# Mutating a Minibinder Against MxaD

The target was the MxaD protein from Pseudomonadota.

Target sequence: MLKRFLLIAALLLSVTPASAHGPTPHKVEESIVIAAAPSVVWEKLADFAGLAGWHPLVATCTVAAETASNVERTLTLRDGGALVESLDEMDAAGRSLSYRLIKPNLDSFPVSFYSATLTVSEAPNDGSTVRWSARFYRGDTGNYPPETLDDAAAQAAMTKFIQAGLGGLKEKTERR

Starting binder: MSDEEDEEILKQMVFSLADIASMSPAEARALMKWAKRALKKAKGNKRIREMFEQLEAAYRRRNQ

Predicted complex (target, then binder):
């Protein structure tokens, strides 16, 4: 009788390896044209702690810890808890900054990891084009994520965050 | 440095290794700046050092 139980166990081992169904990498890239000079828009972005002043979905933002080569910000979402991000590079001459998630909060934002880049370039009529791109993975990187932590949830949350942020940046920097 | 922080570094290096070939030059440079800092913060962690070496090799290949 033991041999029949082993055959059942061997059948269960025929399930495909988890690595064949590993998490899908995602990318979102959005842009907006702002009727303000690139230097005016860049000044807002270059203030790494100032995110809550222009991003409508961010309630608070503070620079948490700073070492010789590491700048981290803690942000809280209006409808959620805290995330911690680390600055990868600030290039003032190129008007580019890059950062990444180092402490996720899956109850508040269904993304396990992201890295992102914001750039400001010239646009007609002394305007600016702001481009915001992010690379990310879903909150539950296992093979069978719940709907709240699946690929669609991550895509929707990141797209909403970026679109709302670009709109808020436009509102706070445009000439009026 | 805690074991939890080291596991997060490893996870991010693994994800980055999968993406690095499709990154722009600016994205890849920002990644390598982070990875070098992460390696220094995790000094003595052999798993992180080995993953960093794979990441650095992939970075060099995309720049050829």
């Amino acid at each position: 009788m033991l041999k029949r139980f082993l055959l059942i166990a061997a059948l269960l081992l025929s399930v495909t390896p988890a690595s064949a169904h590993g998490p899908t990498p995602h990318k979102v890239e959005e842009s907006i044209v702002i009727a303000a000079a690139p230097s005016v828009v860049w000044e807002k972005l270059a203030d790494f702690a100032g995110l809550a002043g222009w991003h409508p979905l961010v309630a608070t933002c503070t620079v948490a810890a700073e070492t010789a080569s590491n700048v981290e910000r803690t942000l809280t979402l209006r409808d959620g808890g805290a995330l911690v991000e680390s600055l990868d590079e600030m290039d003032a001459a190129g008007r580019s900054l890059s950062y990444r998630l180092i402490k996720p909060n899956l109850d508040s934002f269904p993304v396990s990891f992201y890295s992102a880049t914001l750039t400001v370039s010239e646009a007609p009529n002394d305007g600016s084009t702001v481009r915001w791109s992010a690379r990310f993975y879903r909150g539950d990187t296992g093979n069978y994520p719940p709907e709240t932590l699946d690929d669609a949830a991550a895509q929707a949350a990141m797209t909403k965050f970026i679109q709302a942020g670009l709109g808020g940046l436009k509102e706070k920097t445009e000439r009026r | 440095m805690s074991d939890e922080e080291d596991e997060e570094i490893l996870k991010q290096m693994v994800f980055s290794l999968a993406d690095i070939a499709s990154m722009s030059p600016a994205e890849a440079r920002a990644l390598m700046k982070w990875a070098k800092r992460a390696l220094k913060k995790a000094k003595g962690n052999k798993r992180i050092r080995e993953m960093f070496e794979q990441l650095e090799a992939a970075y060099r290949r995309r720049n050829q």

All structures and binding effects described here were computed, not measured.

## 1. E8K and F15A

In the binder's first helix, Glu8 grazed target Leu101, Ile102 and Ser112, while Phe15 rested against target Pro23, Phe113 and Tyr137. Set against the parent sequence, here the starting binder, this variant was predicted to fare far worse. No reliable pose emerged, perhaps because alanine could not fill the ring's space.

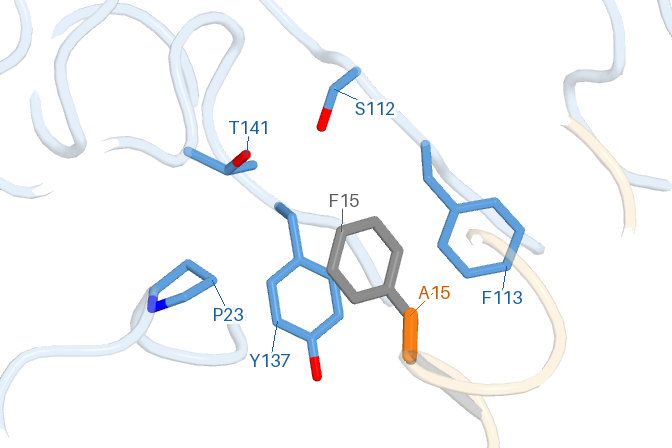
F15A overlaid on the parent's pose near target Pro23, Phe113 and Tyr137, with the old side chain gray, the new one orange and target residues blue. The close-ups each come from a single predicted structure, whose polar contacts are dashed; the text goes by what most predictions agree on, which may be fewer bonds.

## 2. F15L, A18K and W34R

Besides Phe15, this variant changed binder Ala18, which brushed target Tyr137, and second-helix Trp34, which lay against target Asp88 and Arg100. With these mutations, predicted recognition deteriorated sharply. The binder could not be placed confidently; losing both aromatic side chains was a plausible cause.

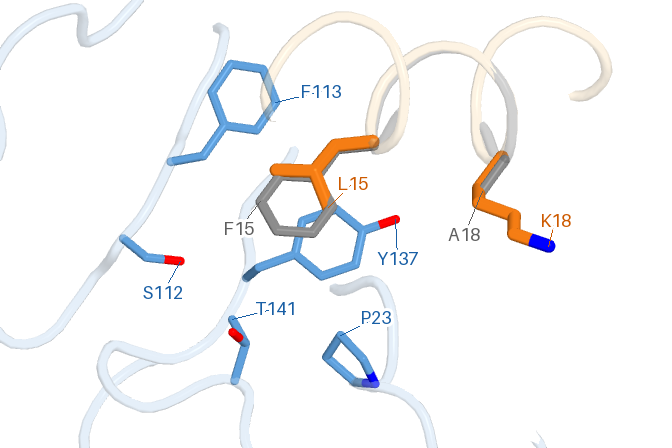
F15L and A18K overlaid on the parent's pose near target Pro23, Phe113 and Tyr137.

## 3. S16L and K41R

Binder Ser16 lightly touched target Arg100 and Phe113, and binder Lys41 skimmed target Asn70 and Glu72. When we introduced both mutations, we saw much looser predicted binding. The pose was uncertain, and such faint original contacts did not explain the decline.

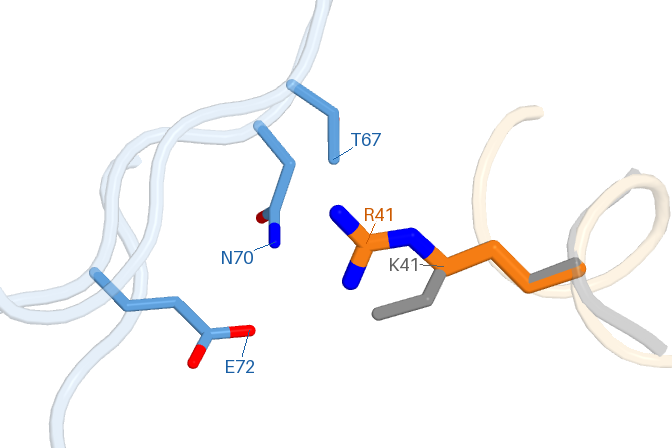
K41R overlaid on the parent's pose near target Asn70 and Glu72.

## 4. M23Q and R37N

Binder Met23, in the loop between the helices, leaned on target Arg135. Binder Arg37 formed a salt bridge with target Asp88 and hydrogen-bonded to the target backbone at Ser69, Leu87 and Asp88. The variant was predicted to fall far short of the parent. No dependable pose resulted, possibly because asparagine lacked arginine's reach and charge.

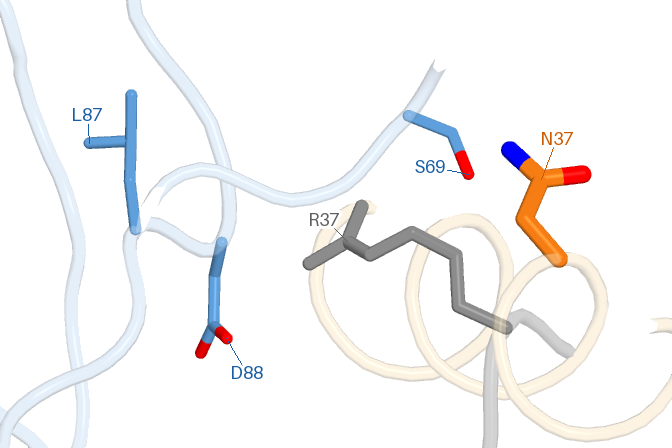
R37N overlaid on the parent's pose near target Ser69, Leu87 and Asp88.

## 5. A26K and A30L

In the binder's second helix, Ala26 grazed target Glu89, and Ala30 grazed target Asp88, Glu89 and Ser98. Once both were replaced, predicted recognition improved, and the variant became the parent sequence.

Binder Lys26 hydrogen-bonded to target Ser96, and Leu30 nestled against target Asp88 and Glu89, although binder Lys33 lost its salt bridge to Glu89. The longer side chains probably closed a gap over the target's strands, where even acidic residues offer carbon atoms for packing.

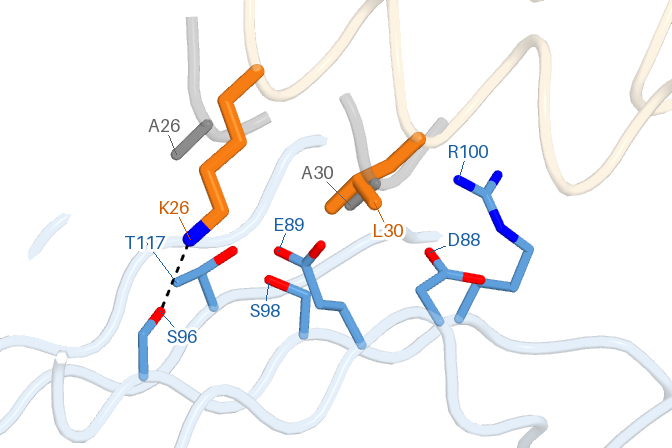
A30L and A26K near target Asp88, Glu89 and Ser96.

## 6. E8Y, Q12M and L31E

Binder Glu8 now rested on target Pro104. Binder Gln12 lay against target Phe113 and hydrogen-bonded to the Leu101 backbone, while binder Leu31 just reached target Arg100. Introducing this trio gave tighter predicted binding, and all three mutations were carried forward.

Binder Tyr8 covered target Ile102 and Pro104 and hydrogen-bonded to the Ser112 backbone. Met12 kept the Phe113 contact without the hydrogen bond, and Glu31 formed salt bridges with target Arg100 and Arg135. Nonpolar surface thus met nonpolar surface, and an acid met basic residues, though no mutation could be credited alone.

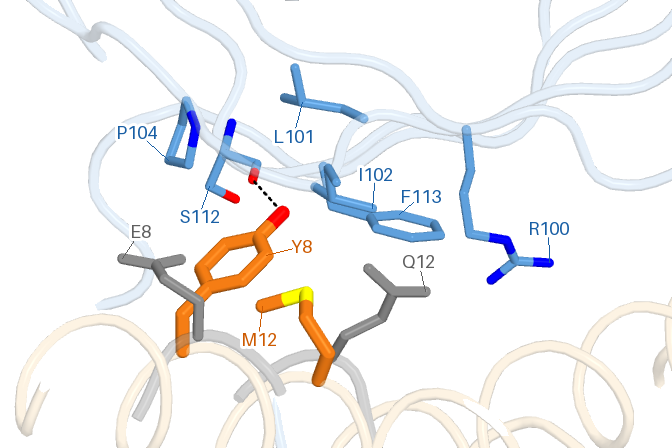
E8Y and Q12M near target Ile102, Pro104, Ser112 and Phe113.

## 7. D19S, E31G and R37P

Binder Asp19 touched target Pro25 and hydrogen-bonded to Tyr137. Binder Glu31 paired with the target arginines, and binder Arg37 engaged target Asn70, Ser86 and Asp88. This set was predicted to underperform the parent by a wide margin.

Ser19 kept the Tyr137 bond, but Gly31 and Pro37 gave up the salt bridges. Glycine and proline may also have destabilized the second helix.

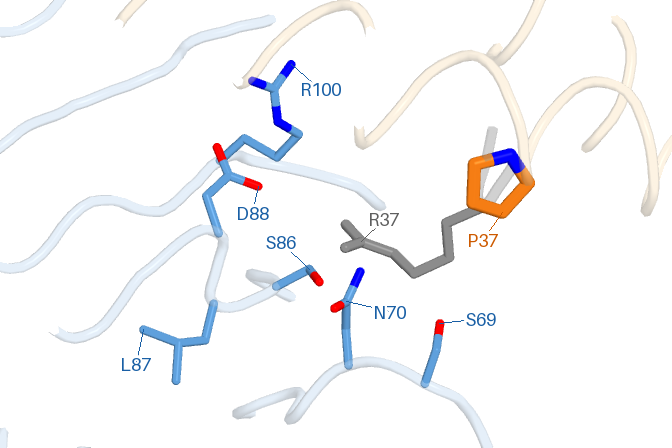
R37P near target Asn70, Ser86 and Asp88.

## 8. Y8I, F15T and L30Y

Binder Tyr8 covered target Ile102 and Pro104; Phe15 contacted target Gly22, Pro23, Tyr137 and Thr141; and Leu30 sat on target Asp88 and Glu89. With all three changed, predicted recognition worsened greatly. No convincing pose was found. Removing rings from one helix while adding bulk to the other may have spoiled the fit.

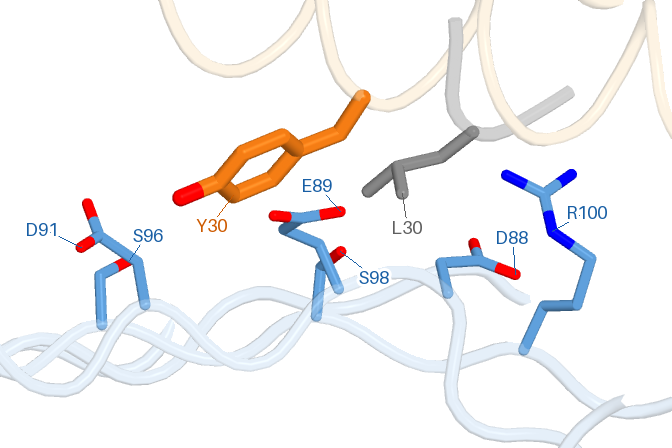
L30Y near target Asp88 and Glu89.

## 9. Y8L and D19W

Binder Tyr8 held target Ile102, Pro104 and Ser112, while binder Asp19 met target Pro25 and Tyr137. When we made these mutations, predicted binding became far looser.

Trp19 spread across target Pro25, His26, Arg135 and Tyr137, but Leu8 scarcely reached Ile102. The added contacts apparently could not offset the missing tyrosine, or the bulky tryptophan carried its own cost.

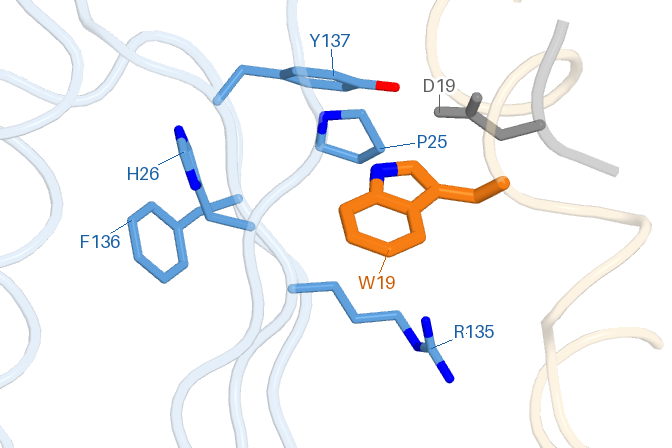
D19W near target Pro25, His26, Arg135 and Tyr137.

## 10. Y8I and K26Q

This variant replaced binder Tyr8 along with Lys26, the hydrogen-bond partner of target Ser96. It ranked far below the parent in predicted binding.

Binder Ile8 only brushed target Ile102, and Gln26 only brushed Ser96. Hydrophobicity alone seemed insufficient at position 8, since isoleucine lacks tyrosine's length and hydroxyl group.

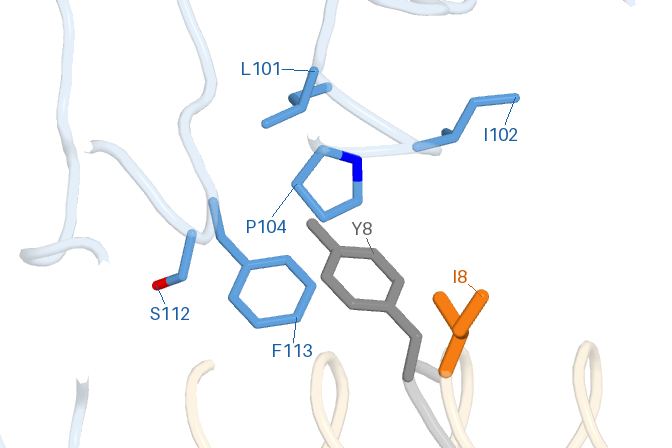
Y8I near target Ile102, Pro104 and Ser112.

## 11. K26E, R29D and L30R

Binder Lys26 bonded to target Ser96, Arg29 formed a salt bridge with target Glu89, and Leu30 lay against target Asp88 and Glu89. After these mutations, predicted recognition declined steeply.

The pose shifted. Binder Arg30 hydrogen-bonded to target Ser98 and Thr117, but Glu26 and Asp29 made no lasting contact. Placing acids near target Glu89 probably turned attraction into repulsion.

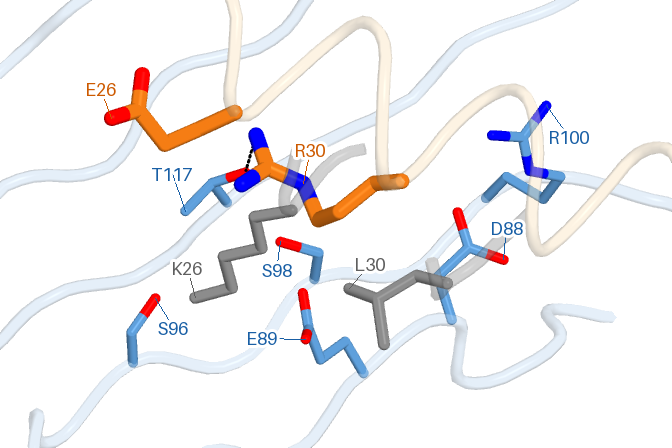
L30R and K26E near target Glu89, Ser96, Ser98 and Thr117.

## 12. Y8D and K26A

Binder Tyr8, on target Ile102 and Pro104, and Lys26, on target Ser96, were both shortened. What we saw was much weaker predicted binding.

Binder Asp8 hardly touched Ile102, and Ala26 had no steady partner. A short, charged side chain likely suited the nonpolar patch poorly, though the two losses could not be separated.

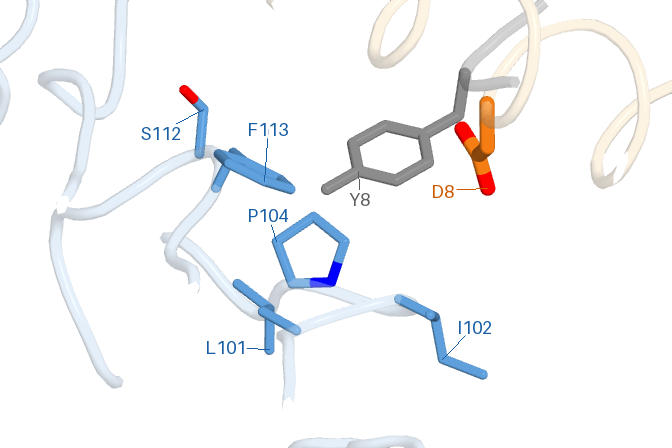
Y8D near target Ile102, Pro104 and Ser112.

## 13. A18K and K41Q

Binder Ala18 had no stable target contact, while binder Lys41 now formed a salt bridge with target Glu72. This pair was predicted to outperform the parent and was carried forward.

Binder Lys18 lay along target Gly22 and hydrogen-bonded to the Pro23 backbone, and binder Tyr8 gained a bond to the target's Leu101 backbone. Gln41 merely skimmed target Asn70 and Glu72. Lysine's reach to the loop plausibly outweighed the lost salt bridge, which suggested that variant 2 had suffered from its other mutations.

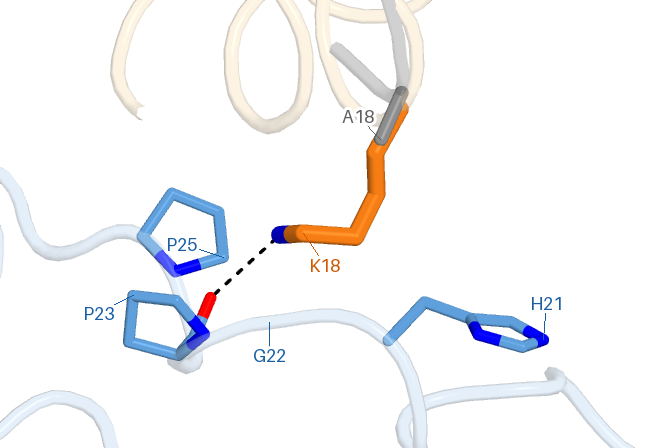
A18K near target Gly22 and Pro23.

## 14. F15L and M23G

Binder Phe15 contacted target Gly22, Pro23, Tyr137 and Thr141, and binder Met23 leaned on target Arg135. With both mutated, predicted recognition deteriorated greatly.

Leu15 touched target Pro23, Phe113 and Tyr137 but not Gly22 or Thr141, and Gly23 lost its partner. Binder Lys18 and Asp19 also stopped packing against the target loop, so the ring may have helped seat its neighbors.

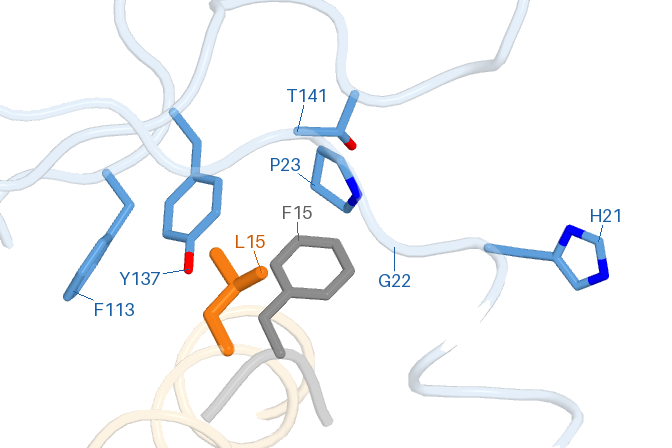
F15L near target Gly22, Pro23, Phe113, Tyr137 and Thr141.

## 15. L30Y, K33W and Q41K

Binder Leu30 rested on target Asp88 and Glu89, with a backbone hydrogen bond to target Arg100. Binder Lys33 bonded to the Asp88 backbone, and Gln41 grazed target Asn70 and Glu72. Introducing these mutations loosened predicted binding drastically. As with Tyr30 in variant 8, no trustworthy pose emerged, hinting that large rings crowded this surface.

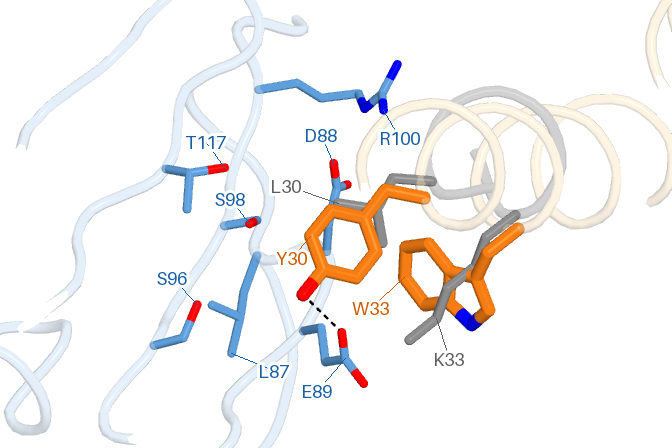
L30Y and K33W near target Asp88, Glu89 and Arg100.

## 16. K11N and F15K

Binder Lys11 lightly touched target Thr141, which also bordered the site holding binder Phe15. The variant was predicted to trail the parent by far.

Asn11 only grazed target Phe113. Lys15 reached target Phe113, Tyr137 and Thr141 but left Gly22 and Pro23. A flexible, charged chain was probably a poor substitute for a flat ring in this largely nonpolar site.

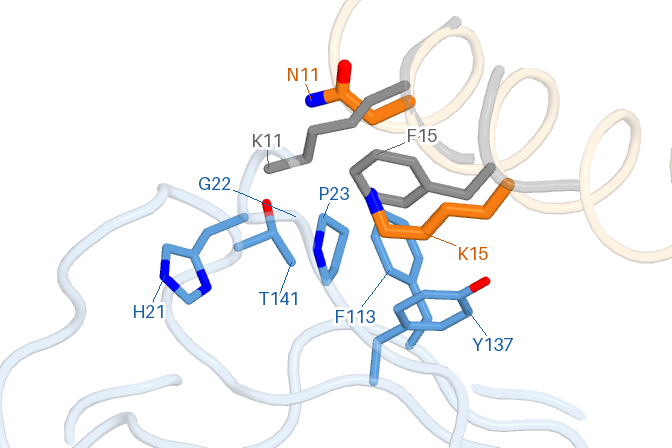
F15K and K11N near target Pro23, Phe113, Tyr137 and Thr141.

## 17. K26I and R37K

Binder Lys26 hydrogen-bonded to target Ser96, while binder Arg37 bonded to target Asn70 and Ser86 and paired with Asp88. With these mutations, predicted recognition stayed about the same, and the parent was retained.

Ile26 made no steady contact, and Lys37 kept only a hydrogen bond to Asn70. New contacts from binder Lys11 to target Thr141 and binder Lys33 to target Glu89 may have compensated. The Ser96 bond therefore looked dispensable, pointing to position 8 as the larger loss in variants 10 and 12.

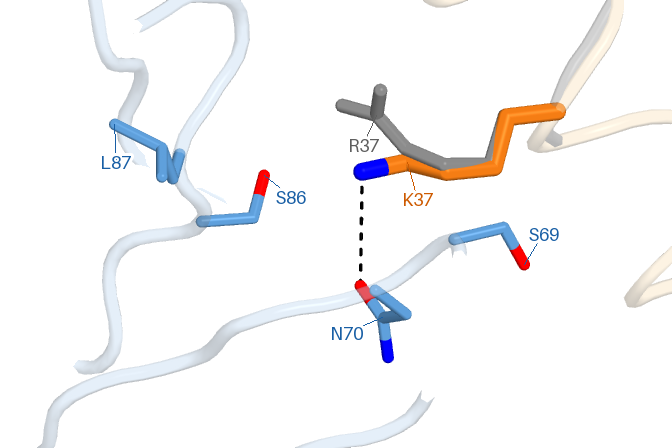
R37K near target Asn70 and Ser86, with the old binder overlaid on the new pose.

## 18. F15Y and K33R

Binder Phe15 sat among target Gly22, Pro23, Tyr137 and Thr141, and binder Lys33 bonded to the target's Asp88 backbone. When we introduced these conservative mutations, predicted binding was much looser.

Arg33 kept that bond and added a salt bridge to target Glu89, but Tyr15 lost Gly22 and Thr141, and binder Lys18 slipped off Gly22. The site may have lacked room for a hydroxyl group, although Arg33 could also have contributed.

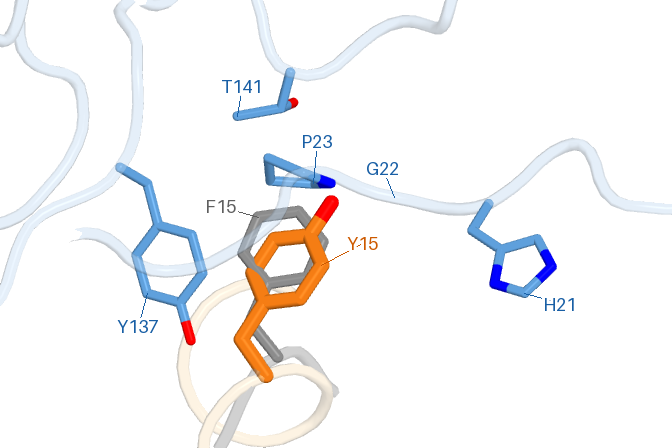
F15Y near target Gly22, Pro23, Tyr137 and Thr141.

## What the predictions favored

The best design was variant 13, carrying E8Y, Q12M, A18K, A26K, A30L, L31E and K41Q. It had a confidently modelled interface and was predicted to bind far better than the starting binder.

Final sequence: MSDEEDEYILKMMVFSLKDIASMSPKEARLEMKWAKRALKQAKGNKRIREMFEQLEAAYRRRNQ

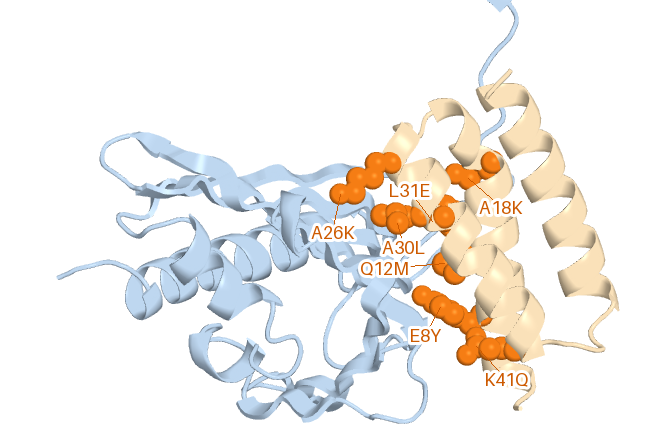
The final complex, with the target pale blue, the binder pale orange and side chains that differ from the start as orange spheres.

On the binder's first helix, the predictions favored Tyr8 over target Ile102 and Pro104, and Phe15 between target Pro23 and Tyr137. Every variant that replaced either ring fared far worse, though always alongside other mutations. Met12 supplied nonpolar contact with target Phe113, while Lys18 and Asp19 offered hydrogen bonds to target Pro23 and Tyr137.

On the second helix, they favored a medium-sized nonpolar Leu30 against target Asp88 and Glu89, an acidic Glu31 facing target Arg100 and Arg135, and basic residues at 29, 33 and 37 near the target's acids. Binder Trp34 and the loop's Met23 remained against the target arginines, whereas positions 26 and 41 seemed more tolerant.

The predictions argued against shrinking the aromatic anchors, putting large rings at binder positions 30 and 33, placing acids near target Glu89, and introducing glycine or proline within the second helix.